# Nanobody variants against a Bacteroidota acylphosphatase

Target, acylphosphatase from Bacteroidota: MTKHYNITVKGIVQGVWYRKNTQDKARELEIKGFVKNLPNGDVYLEAEGNEQQLKLLLDWCAIGPEHARVEHVSFEEADLKSFRHFEIER

Starting nanobody (VHH), numbered sequentially: EVQLVESGGGLVQAGGSLRLSCAASGFTFSNYDMYWYRQAPGKQRVVVASITSSGGTYYSNSVKGRFTISRDNAKNTVYLQMNSLKPEDTAVYYCARLDYGGGVINGHWGQGTQVTVSS

Co-folded model of the target and the binder:
């Protein structure tokens, strides 16, 4: 059953290749959606997949790429938007 | 109190096998998904495999086809059978229970067990 999570990542997470690494991980997990930088310094993503796939993505988000320092990850379930790919957005 | 105790690590030559166990206590084991993570020297901790309460499994691409996660709910134990081991599998292996309630991630981790694969 496909679900939709809105995910917010706080910390030292911009300028460290976070979005590119998130796209790679999401594609490995077969998750659709997008990731973007927010003006406040956060990384924001919306992800669609089954519950196990989404939990694995959340877990990865809490670790992040090598040069990131992830301080907090939060998420909420929301209505499907039926993304076709996983893209980096602006 | 949630407790997770890993065992079964050791030194093994490349191509060999090891079986890790994680004994769980302090919660209703059959209701929870369980995870194996590993952390190689100087690297971040990464997921290796997971198994849902209903038996669904996931494997990272680096271990798919070589490692098998399983669980025995009667013994409150999760296992990781590791075959065809490579030097790149050298790491501390951690058993975990991850909770997602309240829109955040809360982790319960074991102390870890060292696996060293020599060439």
């Amino acid at each position: 059953m496909t679900k939709h999570y809105n995910i917010t990542v706080k910390g030292i997470v911009q300028g460290v290749w976070y979005r590119k690494n998130t796209q790679d991980k999401a594609r490995e997990l077969e998750i659709k959606g997008f990731v973007k930088n927010l003006p406040n310094g956060d990384v924001y993503l919306e992800a669609e997949g089954n519950e196990q796939q989404l939990k694995l993505l959340l877990d990865w988000c809490a670790i992040g790429p090598e040069h990131a320092r992830v301080e907090h990850v939060s998420f909420e379930e929301a209505d499907l938007k039926s993304f076709r790919h996983f893209e980096i957005e602006r | 109190e949630v407790q997770l105790v890993e065992s079964g690590g050791g030194l093994v030559q490349a191509g060999g096998s090891l079986r890790l166990s994680c004994a769980a206590s302090g919660f209703t084991f059959s209701n929870y998904d369980m995870y194996w993570y590993r952390q190689a020297p100087g690297k971040q901790r990464v997921v290796v495999a997971s198994i849902t309460s209903s038996g669904g499994t996931y494997y990272s691409n680096s271990v798919k086809g070589r490692f098998t996660i399983s669980r025995d709910n009667a013994k409150n134990t999760v296992y990781l059978q590791m075959n065809s081991l490579k030097p790149e599998d050298t790491a501390v292996y951690y058993c975990a229970r991850l909770d997602y309630g309240g829109g955040v991630i809360n982790g319960h981790w074991g102390q870890g067990t060292q696996v060293t694969v020599s060439s």

All structures and outcomes here are computed, so gains and losses reflect predictions and not measured affinities.

## CDR3 and CDR1 against the target helix

Design 1 makes two changes in the binder's CDR3, Y100F and V104S. Tyr100 rests against target Lys55, Leu58, Asp59 and Phe75 and hydrogen-bonds to Asp59, while Val104 only grazes target His72, Val73 and Phe75. The result is a predicted loss, and the start remains the running best. Ser104 stays as peripheral as valine, but Phe100 loses contact with Asp59. The missing hydroxyl is the likely cause, although the paired changes cannot be separated here.

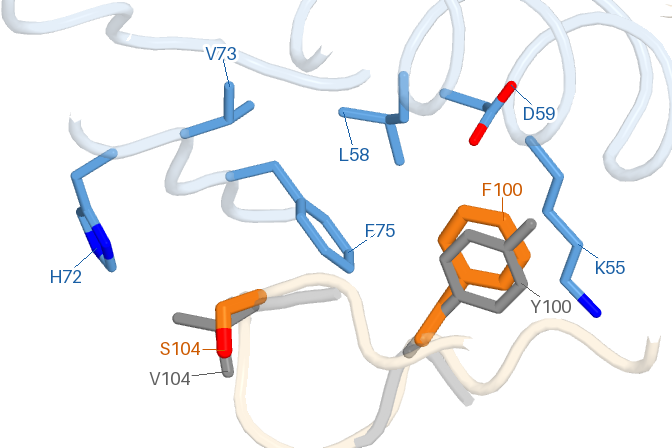
Y100F and V104S (old side chains gray, new orange) with target Lys55, Leu58, Asp59, His72, Val73 and Phe75 (blue). Here and below, any dashes link polar atoms that lie close in one sampled model; the text goes by what most predictions agree on, which may be fewer bonds.

Design 2 introduces I105F in CDR3, where isoleucine touches target Leu58. A large predicted loss follows. The binder cannot be placed with confidence, so no contacts are available to explain it.

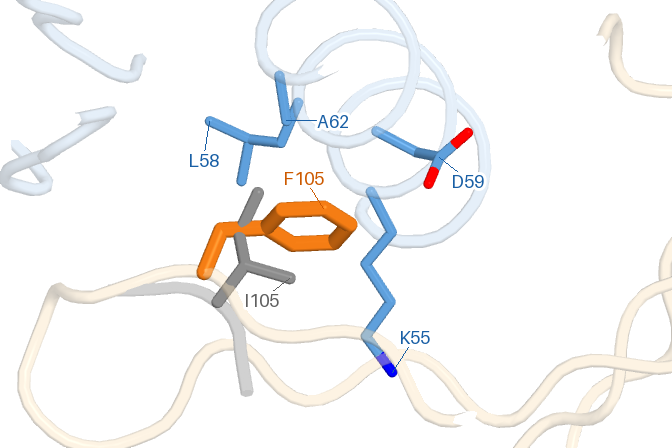
I105F with target Lys55, Leu58, Asp59 and Ala62.

Design 3 carries Y35H in CDR1, replacing a tyrosine that brushes target Lys55, Leu56 and Asp59. It gives a predicted gain and becomes the running best. His35 only grazes Asp59. Binder Gln44 settles against target Pro65 and Glu66, while binder Asp33 loses its salt bridge to target Lys55 and binder Ser50 its hydrogen bond to target Gln52. The smaller ring may let the binder seat differently, but these contacts offer no clear explanation.

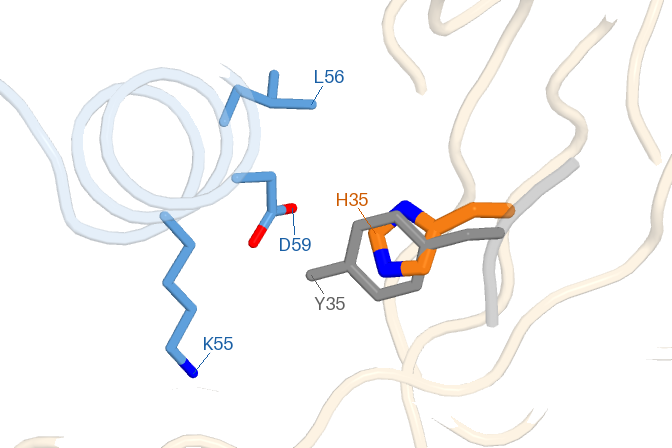
Y35H with target Lys55, Leu56 and Asp59.

Design 4 adds L98W in CDR3, where leucine lies against target Asp59. This is a predicted gain, and the running best now holds Y35H and L98W. Trp98 reaches along the target helix from Asp59 to Ala62 and Ile63. Binder Val104 now meets target His72, and binder Ile105 gains contact with Ala62 and a backbone hydrogen bond to target Val73. The broad indole probably covers nonpolar surface that leucine cannot reach.

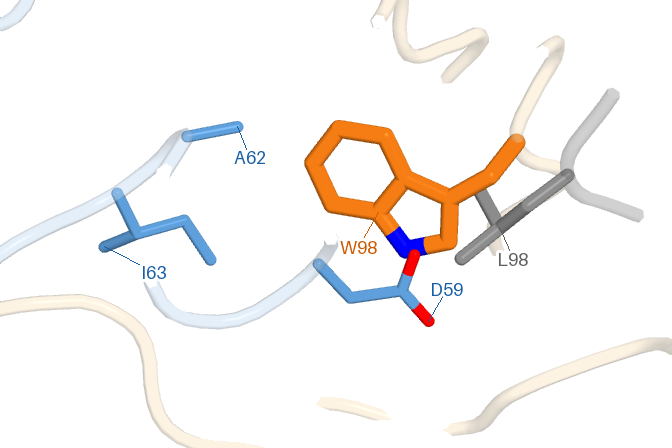
L98W with target Asp59, Ala62 and Ile63.

## CDR3 and CDR2 across the strand and helix

Design 5 makes G103Q in CDR3, at a glycine whose backbone hydrogen-bonds to that of target Phe75. The outcome is a predicted loss. Gln103 keeps the bond and adds packing against Phe75, while binder Gln44 loses its hydrogen bond to the target Ile63 backbone. The local contacts do not explain the loss, though glycine's flexibility may suit this loop.

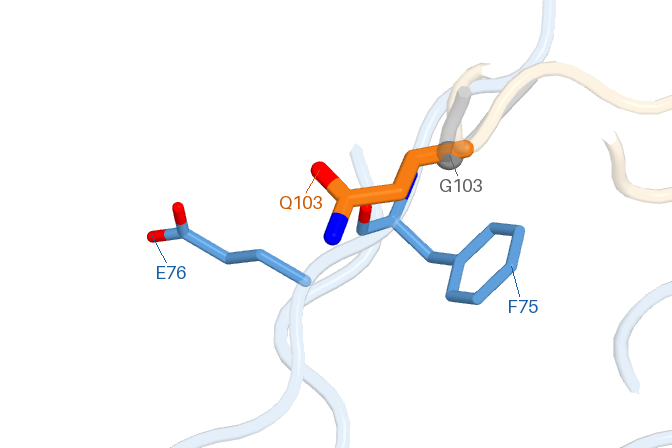
G103Q with target Phe75 and Glu76.

In design 6, W98Y replaces the tryptophan spanning target Asp59, Ala62 and Ile63. It registers a predicted loss, so Trp98 stays. Tyr98 reaches only Asp59, binder Ile105 parts from Ala62, and binder Gln44 loses its bond to Ile63. Like leucine, tyrosine seems unable to cover this stretch of helix.

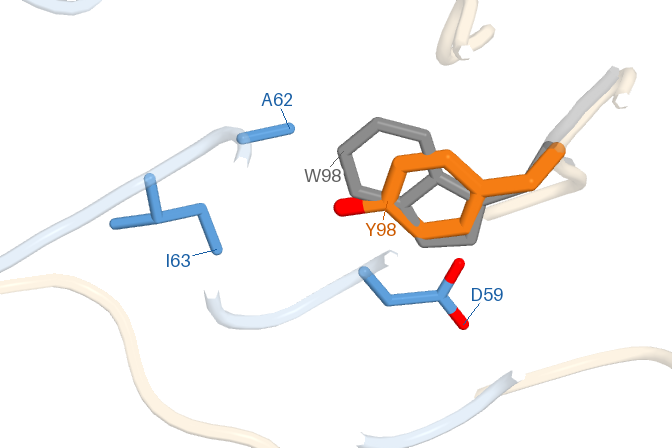
W98Y with target Asp59, Ala62 and Ile63.

Design 7 places S50I in CDR2, where serine makes only glancing contact with target Leu56. The predicted loss is large. Ile50 presses against Leu56, but the binder shifts, breaking the hydrogen bonds from its Gln44 to target Ile63 and from its Tyr58 to target Glu28. There is probably too little room for a branched side chain.

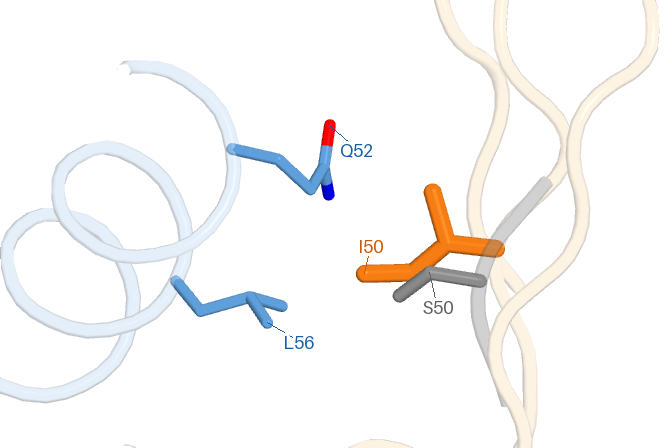
S50I with target Gln52 and Leu56.

## CDR3 around target Leu58 and Phe75

Design 8 makes Y100V, replacing the tyrosine that lies against target Lys55, Leu58 and Phe75 and bonds to Asp59. It brings a large predicted loss. No reliable model of the complex emerges, plausibly because valine has neither the ring's reach nor its hydroxyl.

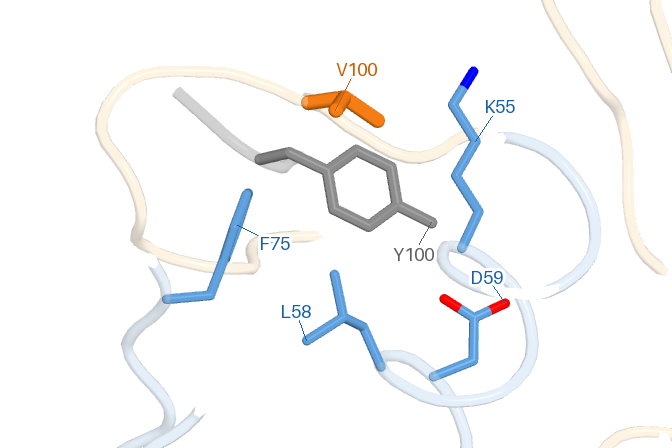
Y100V with target Lys55, Leu58, Asp59 and Phe75.

Design 9 introduces I105Y. In the running best, Ile105 sits among target Leu58, Ala62, Val73 and Phe75, and its backbone bonds to that of Val73. The change produces a large predicted loss. The binder's placement becomes uncertain, perhaps because a long ring with a polar tip fits poorly in this nonpolar hollow between helix and strand.

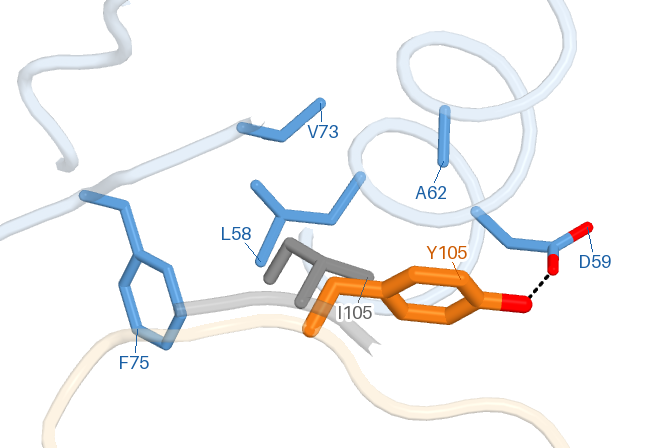
I105Y with target Leu58, Asp59, Ala62, Val73 and Phe75.

Design 10, I105W, replaces the same isoleucine in that hollow. Again the predicted loss is large. Trp105 keeps the backbone bond and gains a hydrogen bond to target Asp59, but leaves Phe75. Binder Trp98 also bonds to Asp59, yet loses target Ala62 and Ile63. The two indoles appear to compete for the same surface.

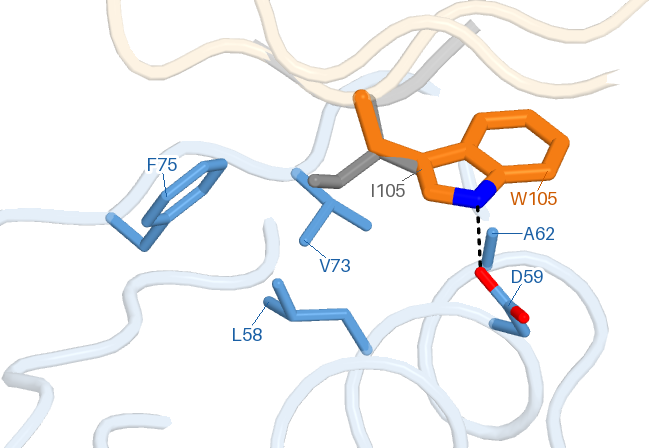
I105W with target Leu58, Asp59, Ala62, Val73 and Phe75.

Design 11 combines V104N, at the valine touching target His72, with I105F in the adjacent hollow. Together they give a large predicted loss. Asn104 hydrogen-bonds to His72, binder Tyr37 bonds to target Asp59, and binder Asp33 regains its salt bridge. However, Phe105 misses target Phe75, and binder Trp98 loses Ala62 and Ile63. The added polar contacts apparently cannot make up for the lost packing.

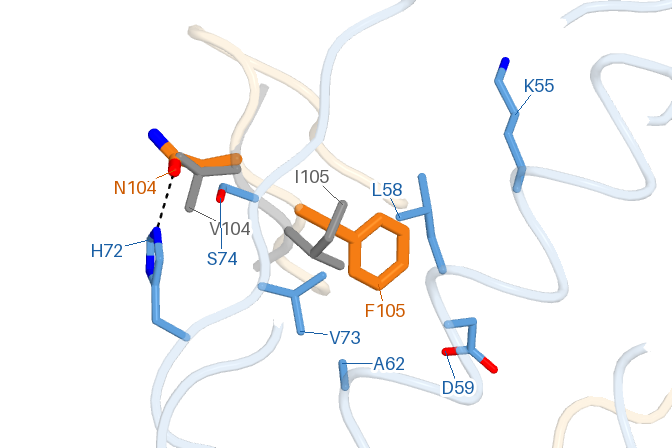
V104N and I105F with target Leu58, Asp59, Ala62, His72 and Val73.

Design 12 makes I105F alone, replacing the isoleucine that touches target Leu58, Ala62, Val73 and Phe75. This is enough for a large predicted loss. Phe105 trades Phe75 for Asp59, while binder Trp98 loses target Ala62 and binder Tyr37 loses target Ile63. Every aromatic residue tried here fares poorly, suggesting that the hollow needs a compact side chain.

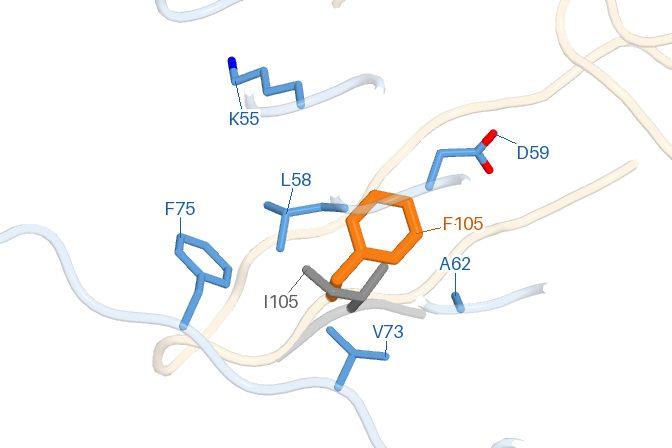
I105F with target Leu58, Asp59, Ala62, Val73 and Phe75.

Design 13 makes Y100F alone, removing the hydroxyl that bonds to target Asp59. A large predicted loss results. The ring still contacts target Lys55, Leu58 and Phe75, but the Asp59 bond is gone, as is binder Gln44's bond to target Ile63. With ring packing preserved, the likeliest explanation is the loss of a donor to the Asp59 carboxylate.

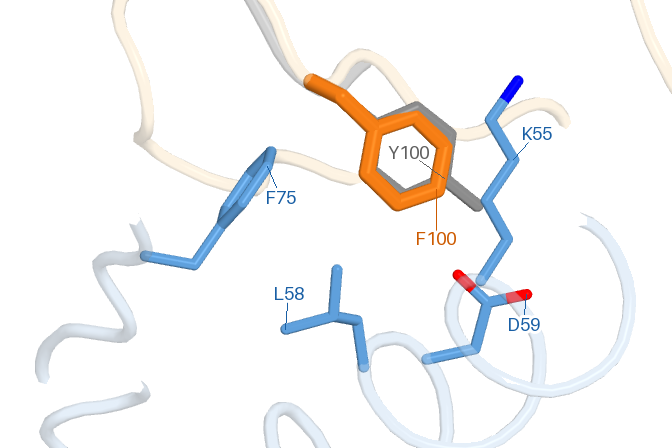
Y100F with target Lys55, Leu58, Asp59 and Phe75.

## The target strand and the patch facing CDR2

Design 14 carries V104M, at the valine beside target His72. The prediction is essentially unchanged, and the running best keeps valine. Met104 also leans on His72, while binder Trp98 gains a hydrogen bond to target Asp59 and binder Gln44 loses its bond to Ile63. Extra nonpolar length seems to add little here.

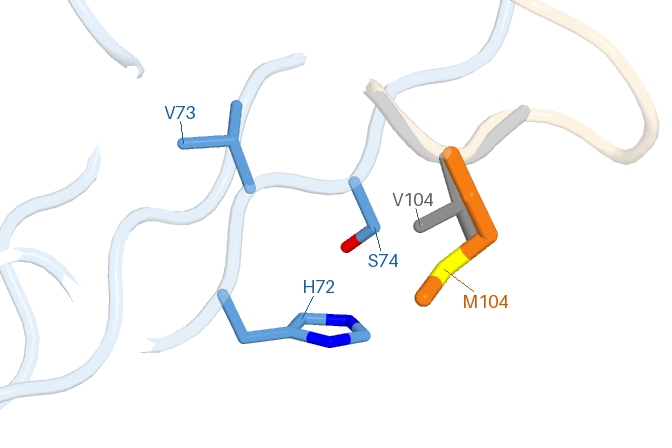
V104M with target His72, Val73 and Ser74.

Design 15 pairs Y100F with G103P, altering the residues that hydrogen-bond to target Asp59 and the Phe75 backbone, respectively. The pair incurs a large predicted loss. The complex cannot be modelled confidently. Proline lacks a backbone NH and could disturb pairing with the strand, but Y100F is costly alone, so proline's share is unknown.

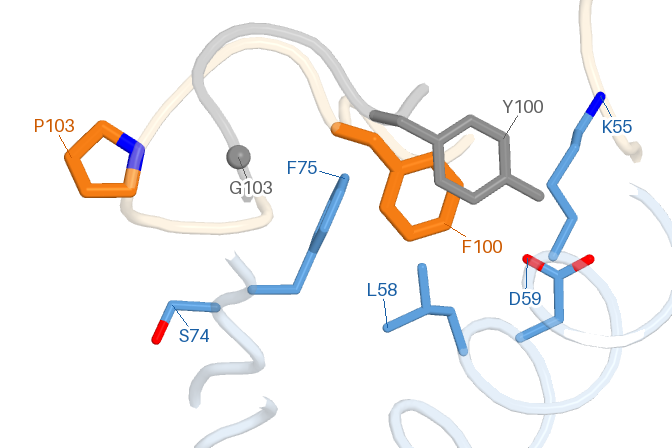
Y100F and G103P with target Lys55, Leu58, Asp59, Ser74 and Phe75.

Design 16 combines Y58W in CDR2 with V104H in CDR3. Binder Tyr58 hydrogen-bonds to target Lys25 and Glu28 and rests on Leu29 and Leu56, while Val104 touches target His72. The outcome is a predicted gain, and both changes join the running best. Trp58 gives up the hydrogen bonds but lies across Glu28, Leu29 and Leu56, and His104 adds a hydrogen bond to His72. Binder Trp98 and Gln44 gain and lose the same bonds as in design 14. Broader packing, the His72 bond or both may be responsible, since neither change is tested alone.

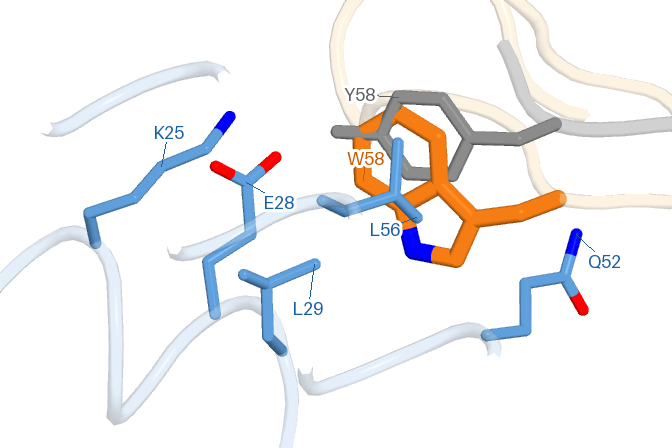
Y58W with target Lys25, Glu28, Leu29, Gln52 and Leu56.

## The whole interface

Design 16 is the best overall. With Y35H, Y58W, L98W and V104H, it shows a large predicted gain over the start and a confidently modelled interface.

Its sequence: EVQLVESGGGLVQAGGSLRLSCAASGFTFSNYDMHWYRQAPGKQRVVVASITSSGGTWYSNSVKGRFTISRDNAKNTVYLQMNSLKPEDTAVYYCARWDYGGGHINGHWGQGTQVTVSS

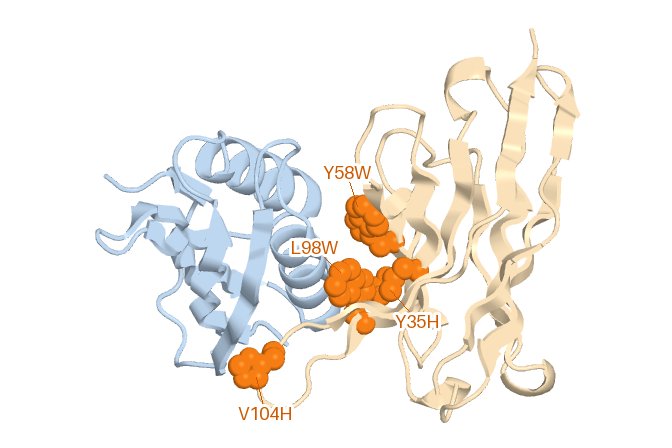
The final complex, with the target pale blue, the binder pale orange and side chains that differ from the start as orange spheres.

The predictions favor a CDR3 that bridges the target's helix and neighboring strand. Binder Trp98 supplies a broad ring over target Ala62 and Ile63, Tyr100 offers both a ring and a hydroxyl for target Asp59, and compact, aliphatic Ile105 fills the hollow beside target Leu58. Binder Gly103 pairs with the backbone of target Phe75.

Around this core, they favor His35 over tyrosine, a small residue at binder position 50, and Trp58 together with His104. Framework Gln44 bonds to the backbone of the target's Gly64–Glu66 loop, though no design varies it. The predictions disfavor aromatics at 105, smaller side chains at 98, removal of the Tyr100 hydroxyl, glutamine at 103 and isoleucine at 50, even where such changes add contacts of their own.